# Mutating a nanobody against RsfS

The target is ribosomal silencing factor RsfS: MDELLGTIVSAIEDKKGKNILSLDLRGFDGAVADAFVVCSAESTTQVAAIADGIEEKVFETLGQRPRRTEGMQNAIWVVVDYVDIMVHVFQTQAREFYRLEELWADAPSVRYGEWE

The starting nanobody, numbered sequentially along its chain: QVQLVESGGGSVQAGGSLRLSCAASGTIYRDYAMGWFRQAPGKEREGVAALNSGGDPTYYADSVKGRFTVSLDNAKNTVYLQMNSLKPEDTALYYCAAGSLYHWANGSADGIDYWGQGTQVTVSA

The predicted pose of the binder on its target:
Amino acid sequence: MDELLGTIVSAIEDKKGKNILSLDLRGFDGAVADAFVVCSAESTTQVAAIADGIEEKVFETLGQRPRRTEGMQNAIWVVVDYVDIMVHVFQTQAREFYRLEELWADAPSVRYGEWE
Amino acid sequence: QVQLVESGGGSVQAGGSLRLSCAASGTIYRDYAMGWFRQAPGKEREGVAALNSGGDPTYYADSVKGRFTVSLDNAKNTVYLQMNSLKPEDTALYYCAAGSLYHWANGSADGIDYWGQGTQVTVSA
Repeated sequence: MDELLGTIVSAIEDKKGKNILSLDLRGFDGAVADAFVVCSAESTTQVAAIADGIEEKVFETLGQRPRRTEGMQNAIWVVVDYVDIMVHVFQTQAREFYRLEELWADAPSVRYGEWE
Repeated sequence: QVQLVESGGGSVQAGGSLRLSCAASGTIYRDYAMGWFRQAPGKEREGVAALNSGGDPTYYADSVKGRFTVSLDNAKNTVYLQMNSLKPEDTALYYCAAGSLYHWANGSADGIDYWGQGTQVTVSA
């Protein structure tokens, strides 16, 4: 977990993703993963670049490929699924609309980089 | 495990209304959405409407916007689909479903973990 999480966060930072948040879901029954990583970008082009950057860096560093990547076609909300960690790369307006992290407001969380 | 039980299907004339109900047993997790898919003869299942665990609608197919409303009664753990101004093209087998919020928000069946048995809706011209 720690090595994969760190690589994902570094990849997001390299592509200038904003408002990077991890959520630790291990304390909750029936969570779909052990952790979420959530970030945002202003444009769909940047969302796609972040998702590609995550896959590239995780493969280069750890030799891991995601189980699946979804949402790349319109790049409004892309999910890069590493089984234990699900990465959610949002266009900013979609993050506000879906409010994914608010559903998990009581989960332990860590903020990375600059916020707001 | 989660079980989903639909009711409320039937036959109506064009312009009529129906309300579908889906009672859920078991625990629906926070990152799951609930709602409705449909499958017309000879077509793939398509997403109709969904809401998140807080009861906020997160998806409507373009073909149903303004006519269908999805809602949640938390006390009964029941999801409703109010279908107004029905058209013959709304004829389909309607499935209650629950699964990952992300897959559901895109209208995709791929991330659905739980399906109901389906309830038939038939709209006559």

Every structure and binding outcome here comes from computation, not experiment.

## 1. What does Y29P/D31Y/Y32L/S53K do in CDR1 and CDR2?

Result: Computed binding goes down. Binder Tyr29, Asp31 and Tyr32 originally cover target Gly30, Val32 and Phe36, while binder Ser53 grazes target Leu103. The variant cannot be placed reliably, and no single mutation can be blamed.

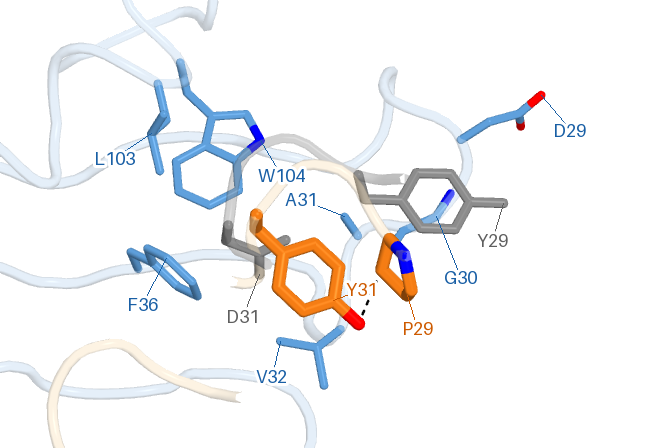
D31Y and Y29P near target Gly30, Val32 and Phe36, with old side chains gray, new ones orange and target residues blue. Only one of the repeated predictions is pictured each time, with dashes for its possible hydrogen bonds; the discussion ignores those that don't recur across predictions.

## 2. How does D31N/G54R/S100R/H103A fare across the three CDRs?

Result: It is predicted to be harmful. In the binder, Asn31 changes a packing residue, Ala103 cannot keep histidine's hydrogen bond to target Glu70, and the arginines replace residues with little target contact. Without a dependable pose, the cause stays open.

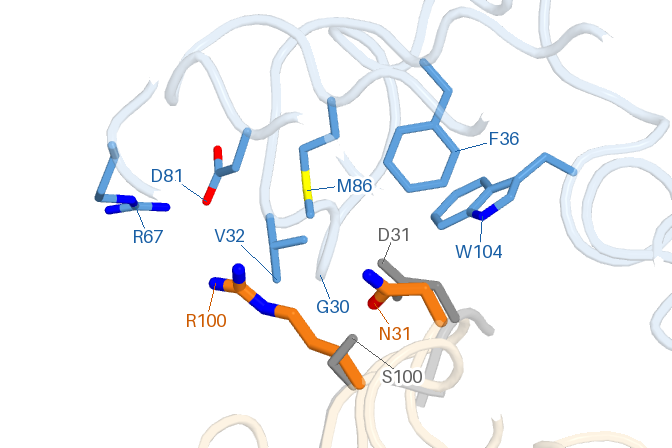
D31N and S100R with target Val32, Phe36, Arg67 and Asp81.

## 3. What about D31N/H103K?

Result: Predicted affinity decreases. Lysine might seem a natural partner for acidic target Glu70, but with binder Asp31 also changed, no convincing complex emerges.

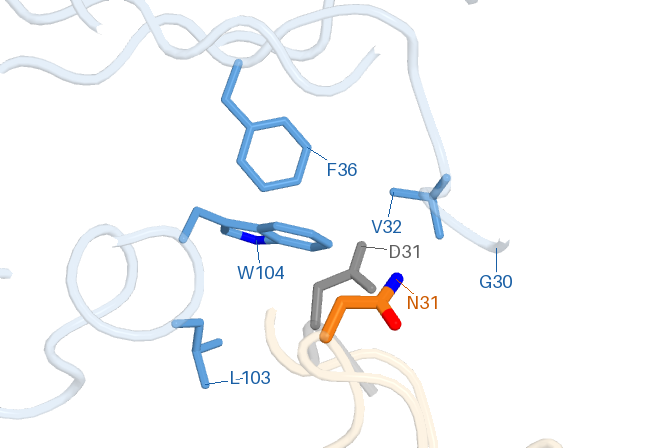
D31N beside target Val32 and Phe36.

## 4. What happens with Y102F in CDR3?

Result: Computed binding goes up, making this the running best. Binder Phe102 loses tyrosine's hydrogen bond to the target Gly71 backbone but still rests against target Glu70, Trp77 and Val79. On this largely nonpolar patch, the hydroxyl may cost more to strip of water than its bond repays.

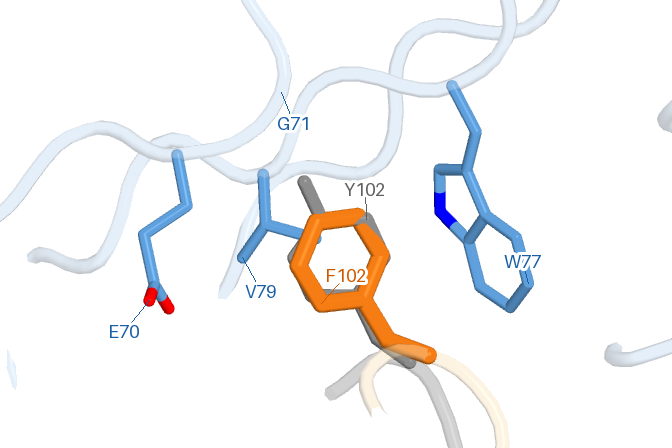
Y102F among target Glu70, Gly71, Trp77 and Val79.

## 5. What does Y29Q change in CDR1?

Result: Predicted affinity holds about level, and the mutation is not kept. Binder Gln29 trades ring packing against target Gly30 and Val32 for a hydrogen bond to the Gly30 backbone, perhaps an even exchange. Binder Asp31 also leaves target Val32.

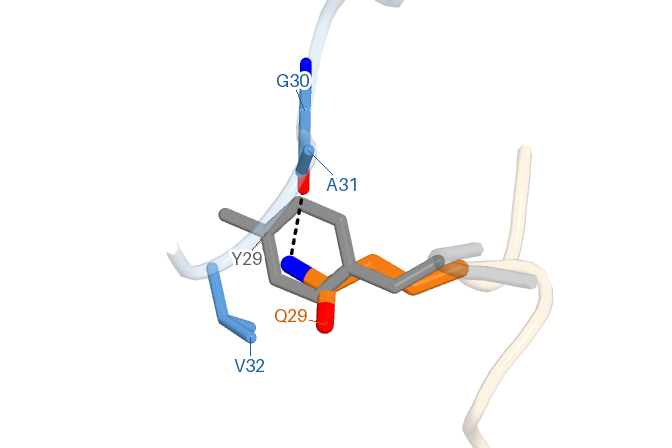
Y29Q beside target Gly30, Ala31 and Val32.

## 6. How does H103Y fare in CDR3?

Result: It is expected to hurt. Binder Tyr103 preserves the hydrogen bond to target Glu70 and adds packing there, so the contacts do not explain the decline.

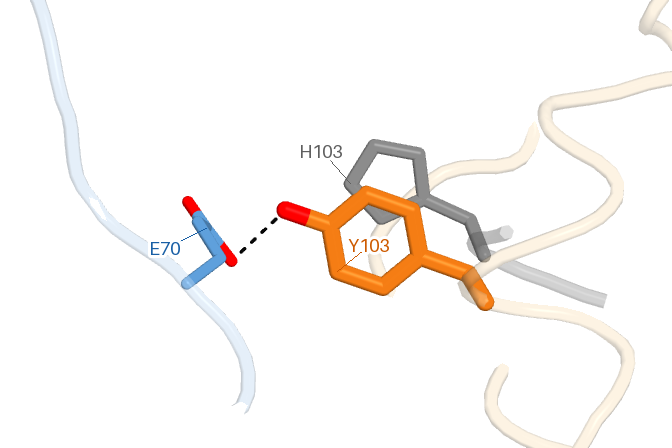
H103Y next to target Glu70.

## 7. What does D31E/P57S do in CDR1 and CDR2?

Result: The pair is predicted to be harmless but no improvement, so it is dropped. The longer binder Glu31 reaches target Ala31 and Trp104 and hydrogen-bonds to the target Val32 backbone, as binder Ser57 does to that of target Tyr98.

Losses may offset these gains. Binder Thr58, Leu101 and His103 give up contacts with target Tyr98, Trp77 and Glu70 respectively, and binder Asp56 nears the likewise negative target Glu102.

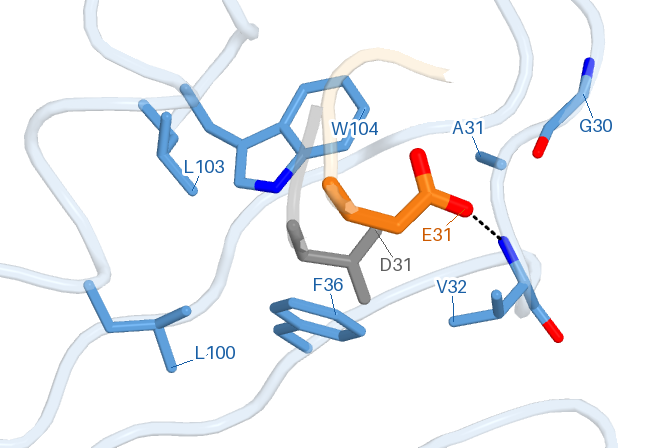
D31E near target Ala31, Val32 and Trp104.

## 8. What comes of Y29Q/G54P/T58M/H103Y?

Result: Predicted affinity increases, and all four mutations join the running best. In CDR2, binder Pro54 now sits against target Leu103, and binder Met58 reaches target Phe97 as well as Tyr98. Binder Tyr103 hydrogen-bonds to target Arg68 and Glu70, while CDR1 loosens around target Gly30 and Val32.

Neither Y29Q nor H103Y helps alone, so the added nonpolar packing in CDR2 is a plausible explanation, though nothing isolates it.

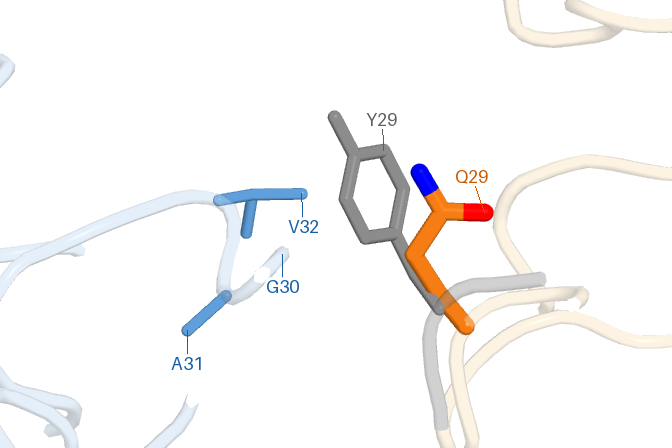
Y29Q alongside target Gly30, Ala31 and Val32.

## 9. How about D31N/Y32H/L101S/F102M in CDR1 and CDR3?

Result: Computed binding falls sharply. In the running best, binder Asp31 meets target Trp104, and binder Leu101 and Phe102 share target Trp77. The variant has no reliable pose. Losing leucine's bulk and phenylalanine's ring may undo the hydrophobic contact, though the CDR1 mutations could contribute.

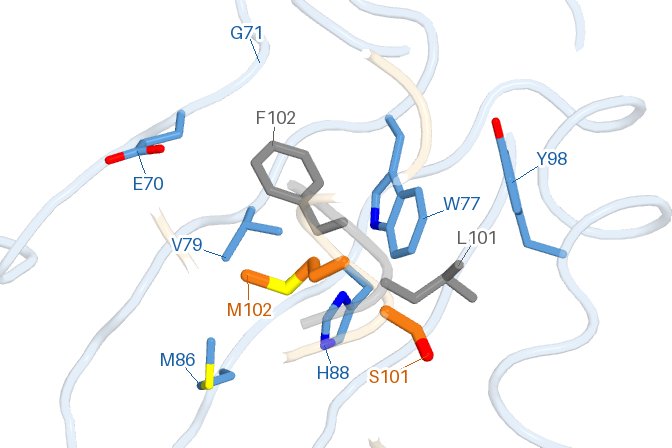
F102M and L101S laid onto the earlier design's pose, near target Trp77, Val79 and Tyr98.

## 10. What does Y103K do in CDR3?

Result: It is predicted to be very harmful. Binder Lys103 forms a salt bridge with target Glu70 but brings its positive charge close to target Arg68. Neutral tyrosine hydrogen-bonds to both, so repulsion and lost ring packing probably outweigh the new attraction.

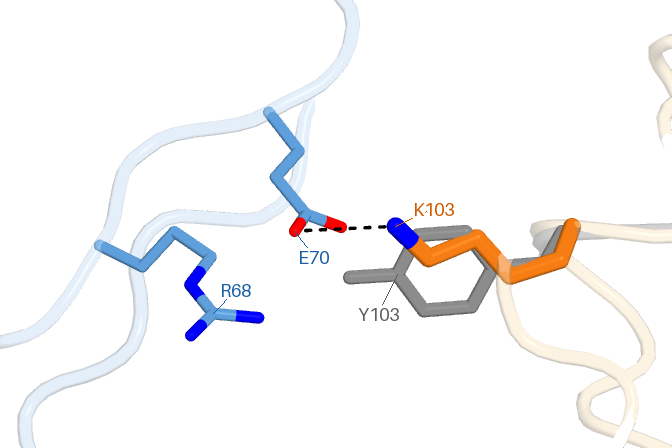
Y103K with target Arg68 and Glu70.

## 11. What happens with the reversal F102Y?

Result: Predicted affinity decreases steeply. The pose shifts, and binder Tyr102 lands among target Val32, Phe36, Trp77, Met86, His88 and Leu100, hydrogen-bonding to target Trp104. Binder Leu101 leaves target Tyr98, and binder Tyr103 loses its bond to target Glu70. Again, the hydroxyl seems ill suited to the original patch.

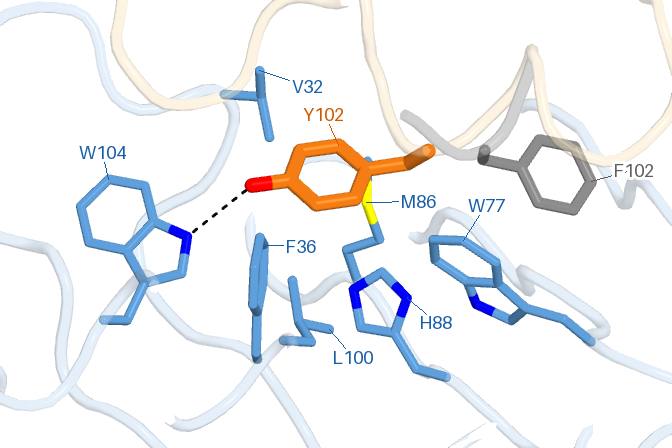
F102Y among target Phe36, Trp77, His88 and Trp104.

## 12. How does P54G/F102Y/Y103H/N106F fare?

Result: Computed binding goes down. Binder Tyr102 moves as in the previous variant, and binder Phe106 takes over the vacated patch around target Trp77 and Val79, which may soften the loss. Binder His103 hydrogen-bonds to target Asp81, while CDR2 loses its hold on target Tyr98, Arg99 and Leu103.

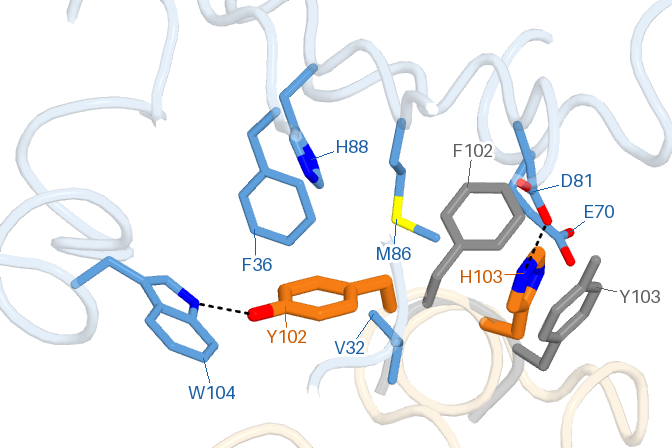
F102Y and Y103H near target Phe36, Glu70 and Asp81, with the old binder laid onto the new pose.

## 13. What comes of R30M/N52D/F102L/N106F?

Result: This set is expected to hurt badly. It removes binder Arg30, the salt-bridge partner of target Asp106, along with the ring of binder Phe102. The replaced asparagines only brush the target. No trustworthy pose remains, and the effects cannot be separated.

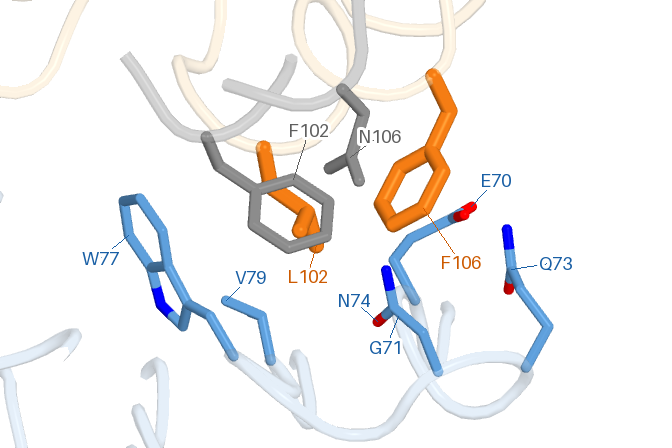
F102L and N106F near target Asn74, Trp77 and Val79.

## 14. What does P57V/D110N do in CDR2 and CDR3?

Result: The pair is predicted to be helpful and enters the running best. Neither binder Val57 nor Asn110 touches the target steadily, so contacts offer no explanation. Altered loop flexibility or the removal of a negative charge might matter.

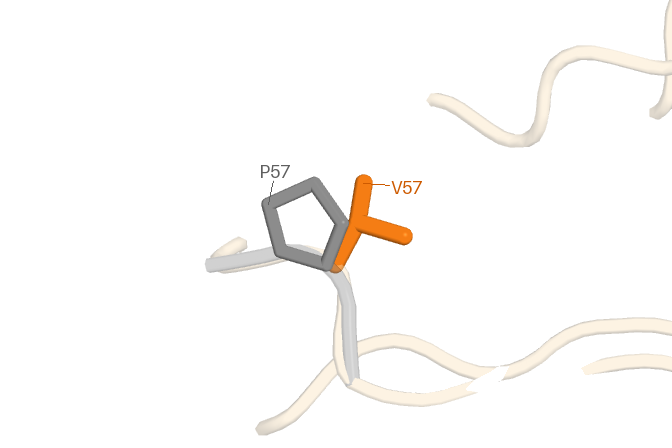
P57V, with no target residue close enough to draw.

## 15. How about Q29N in CDR1?

Result: Computed binding is essentially unchanged, so glutamine stays. Binder Asn29 still touches target Gly30 and adds a hydrogen bond to its backbone, while binder Asp31 regains target Val32. These contacts appear to add little.

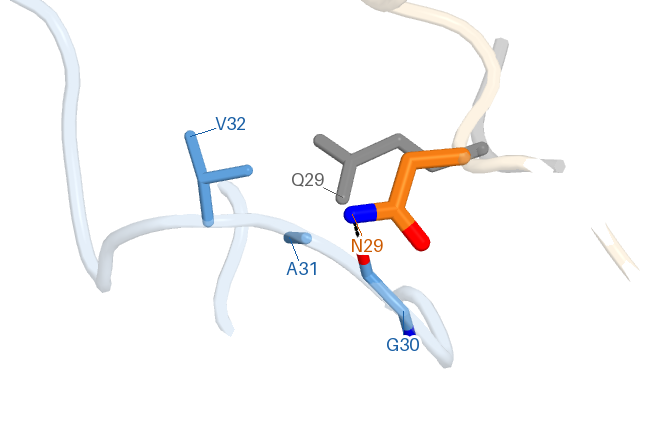
Q29N beside target Gly30, Ala31 and Val32.

## 16. What happens with D31N/F102Y?

Result: Predicted affinity drops heavily. Binder Asp31 otherwise lies against target Trp104, and binder Phe102 against target Trp77 and Val79, but this variant finds no dependable placement. F102Y alone is very costly in variant 11, so it may suffice here.

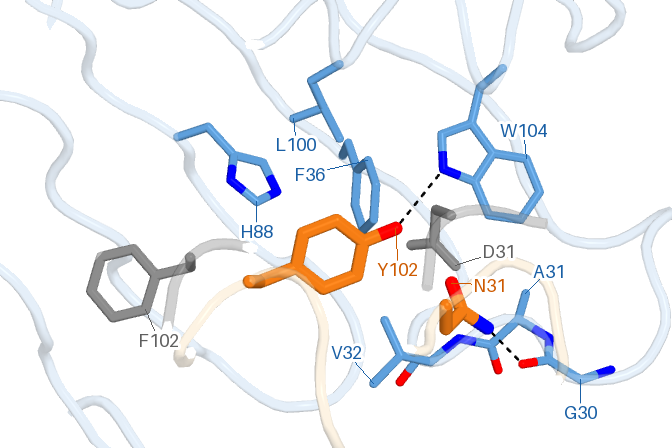
F102Y and D31N with target Val32, Phe36, His88 and Trp104.

## 17. What does R30Y do in CDR1?

Result: Computed binding goes far down. Binder Tyr30 lies against target Leu103 and Trp104 but lacks arginine's salt bridge to target Asp106, hydrogen bond to the target Leu103 backbone and contact with target Phe28. A ring apparently cannot replace that long chain with its charged tip.

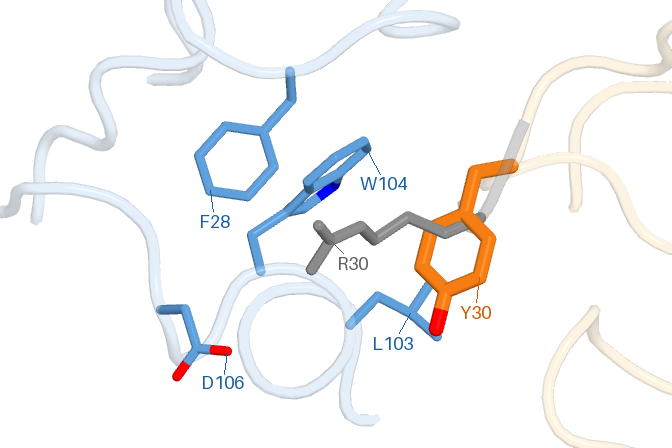
R30Y among target Phe28, Leu103, Trp104 and Asp106.

## The final design and what RsfS wants

Variant 14 is the overall best, carrying Y29Q/G54P/P57V/T58M/Y102F/H103Y/D110N. It is predicted to bind far better than the start, with a confidently modelled interface.

Its sequence: QVQLVESGGGSVQAGGSLRLSCAASGTIQRDYAMGWFRQAPGKEREGVAALNSPGDVMYYADSVKGRFTVSLDNAKNTVYLQMNSLKPEDTALYYCAAGSLFYWANGSANGIDYWGQGTQVTVSA

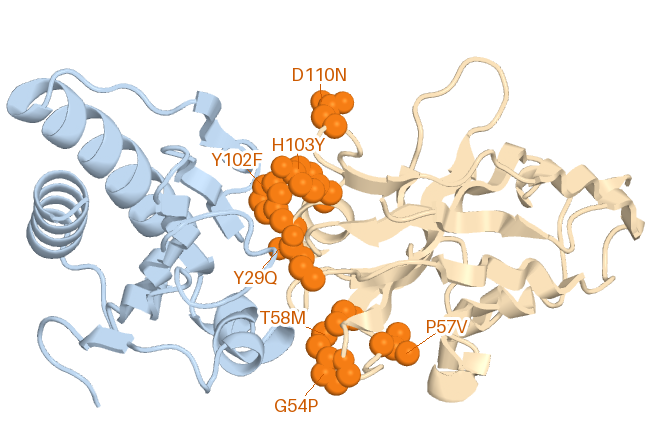
The final complex, with the target pale blue, the binder pale orange and side chains that differ from the start as orange spheres.

The predictions favor two binder anchors. Arg30 supplies a long, positive side chain that lies along target Phe28 and Trp104 and pairs with target Asp106. Phe102 supplies a ring without a hydroxyl for target Trp77 and Val79.

Around them, the favored design sets nonpolar binder Leu101 and Ala105 against target Trp77 and Tyr98, binder Pro54 against target Leu103, and acidic binder Asp56 against target Arg99. Binder position 103 seems to need a neutral hydrogen-bonding partner for target Glu70, though tyrosine beats histidine only alongside other mutations. Binder position 29 tolerates tyrosine, glutamine or asparagine.

In the binder, the predictions argue against tyrosine at 30 or 102, lysine at 103, and replacing several hydrophobic contacts at once. An extra hydrogen bond or salt bridge does not by itself mean higher predicted affinity.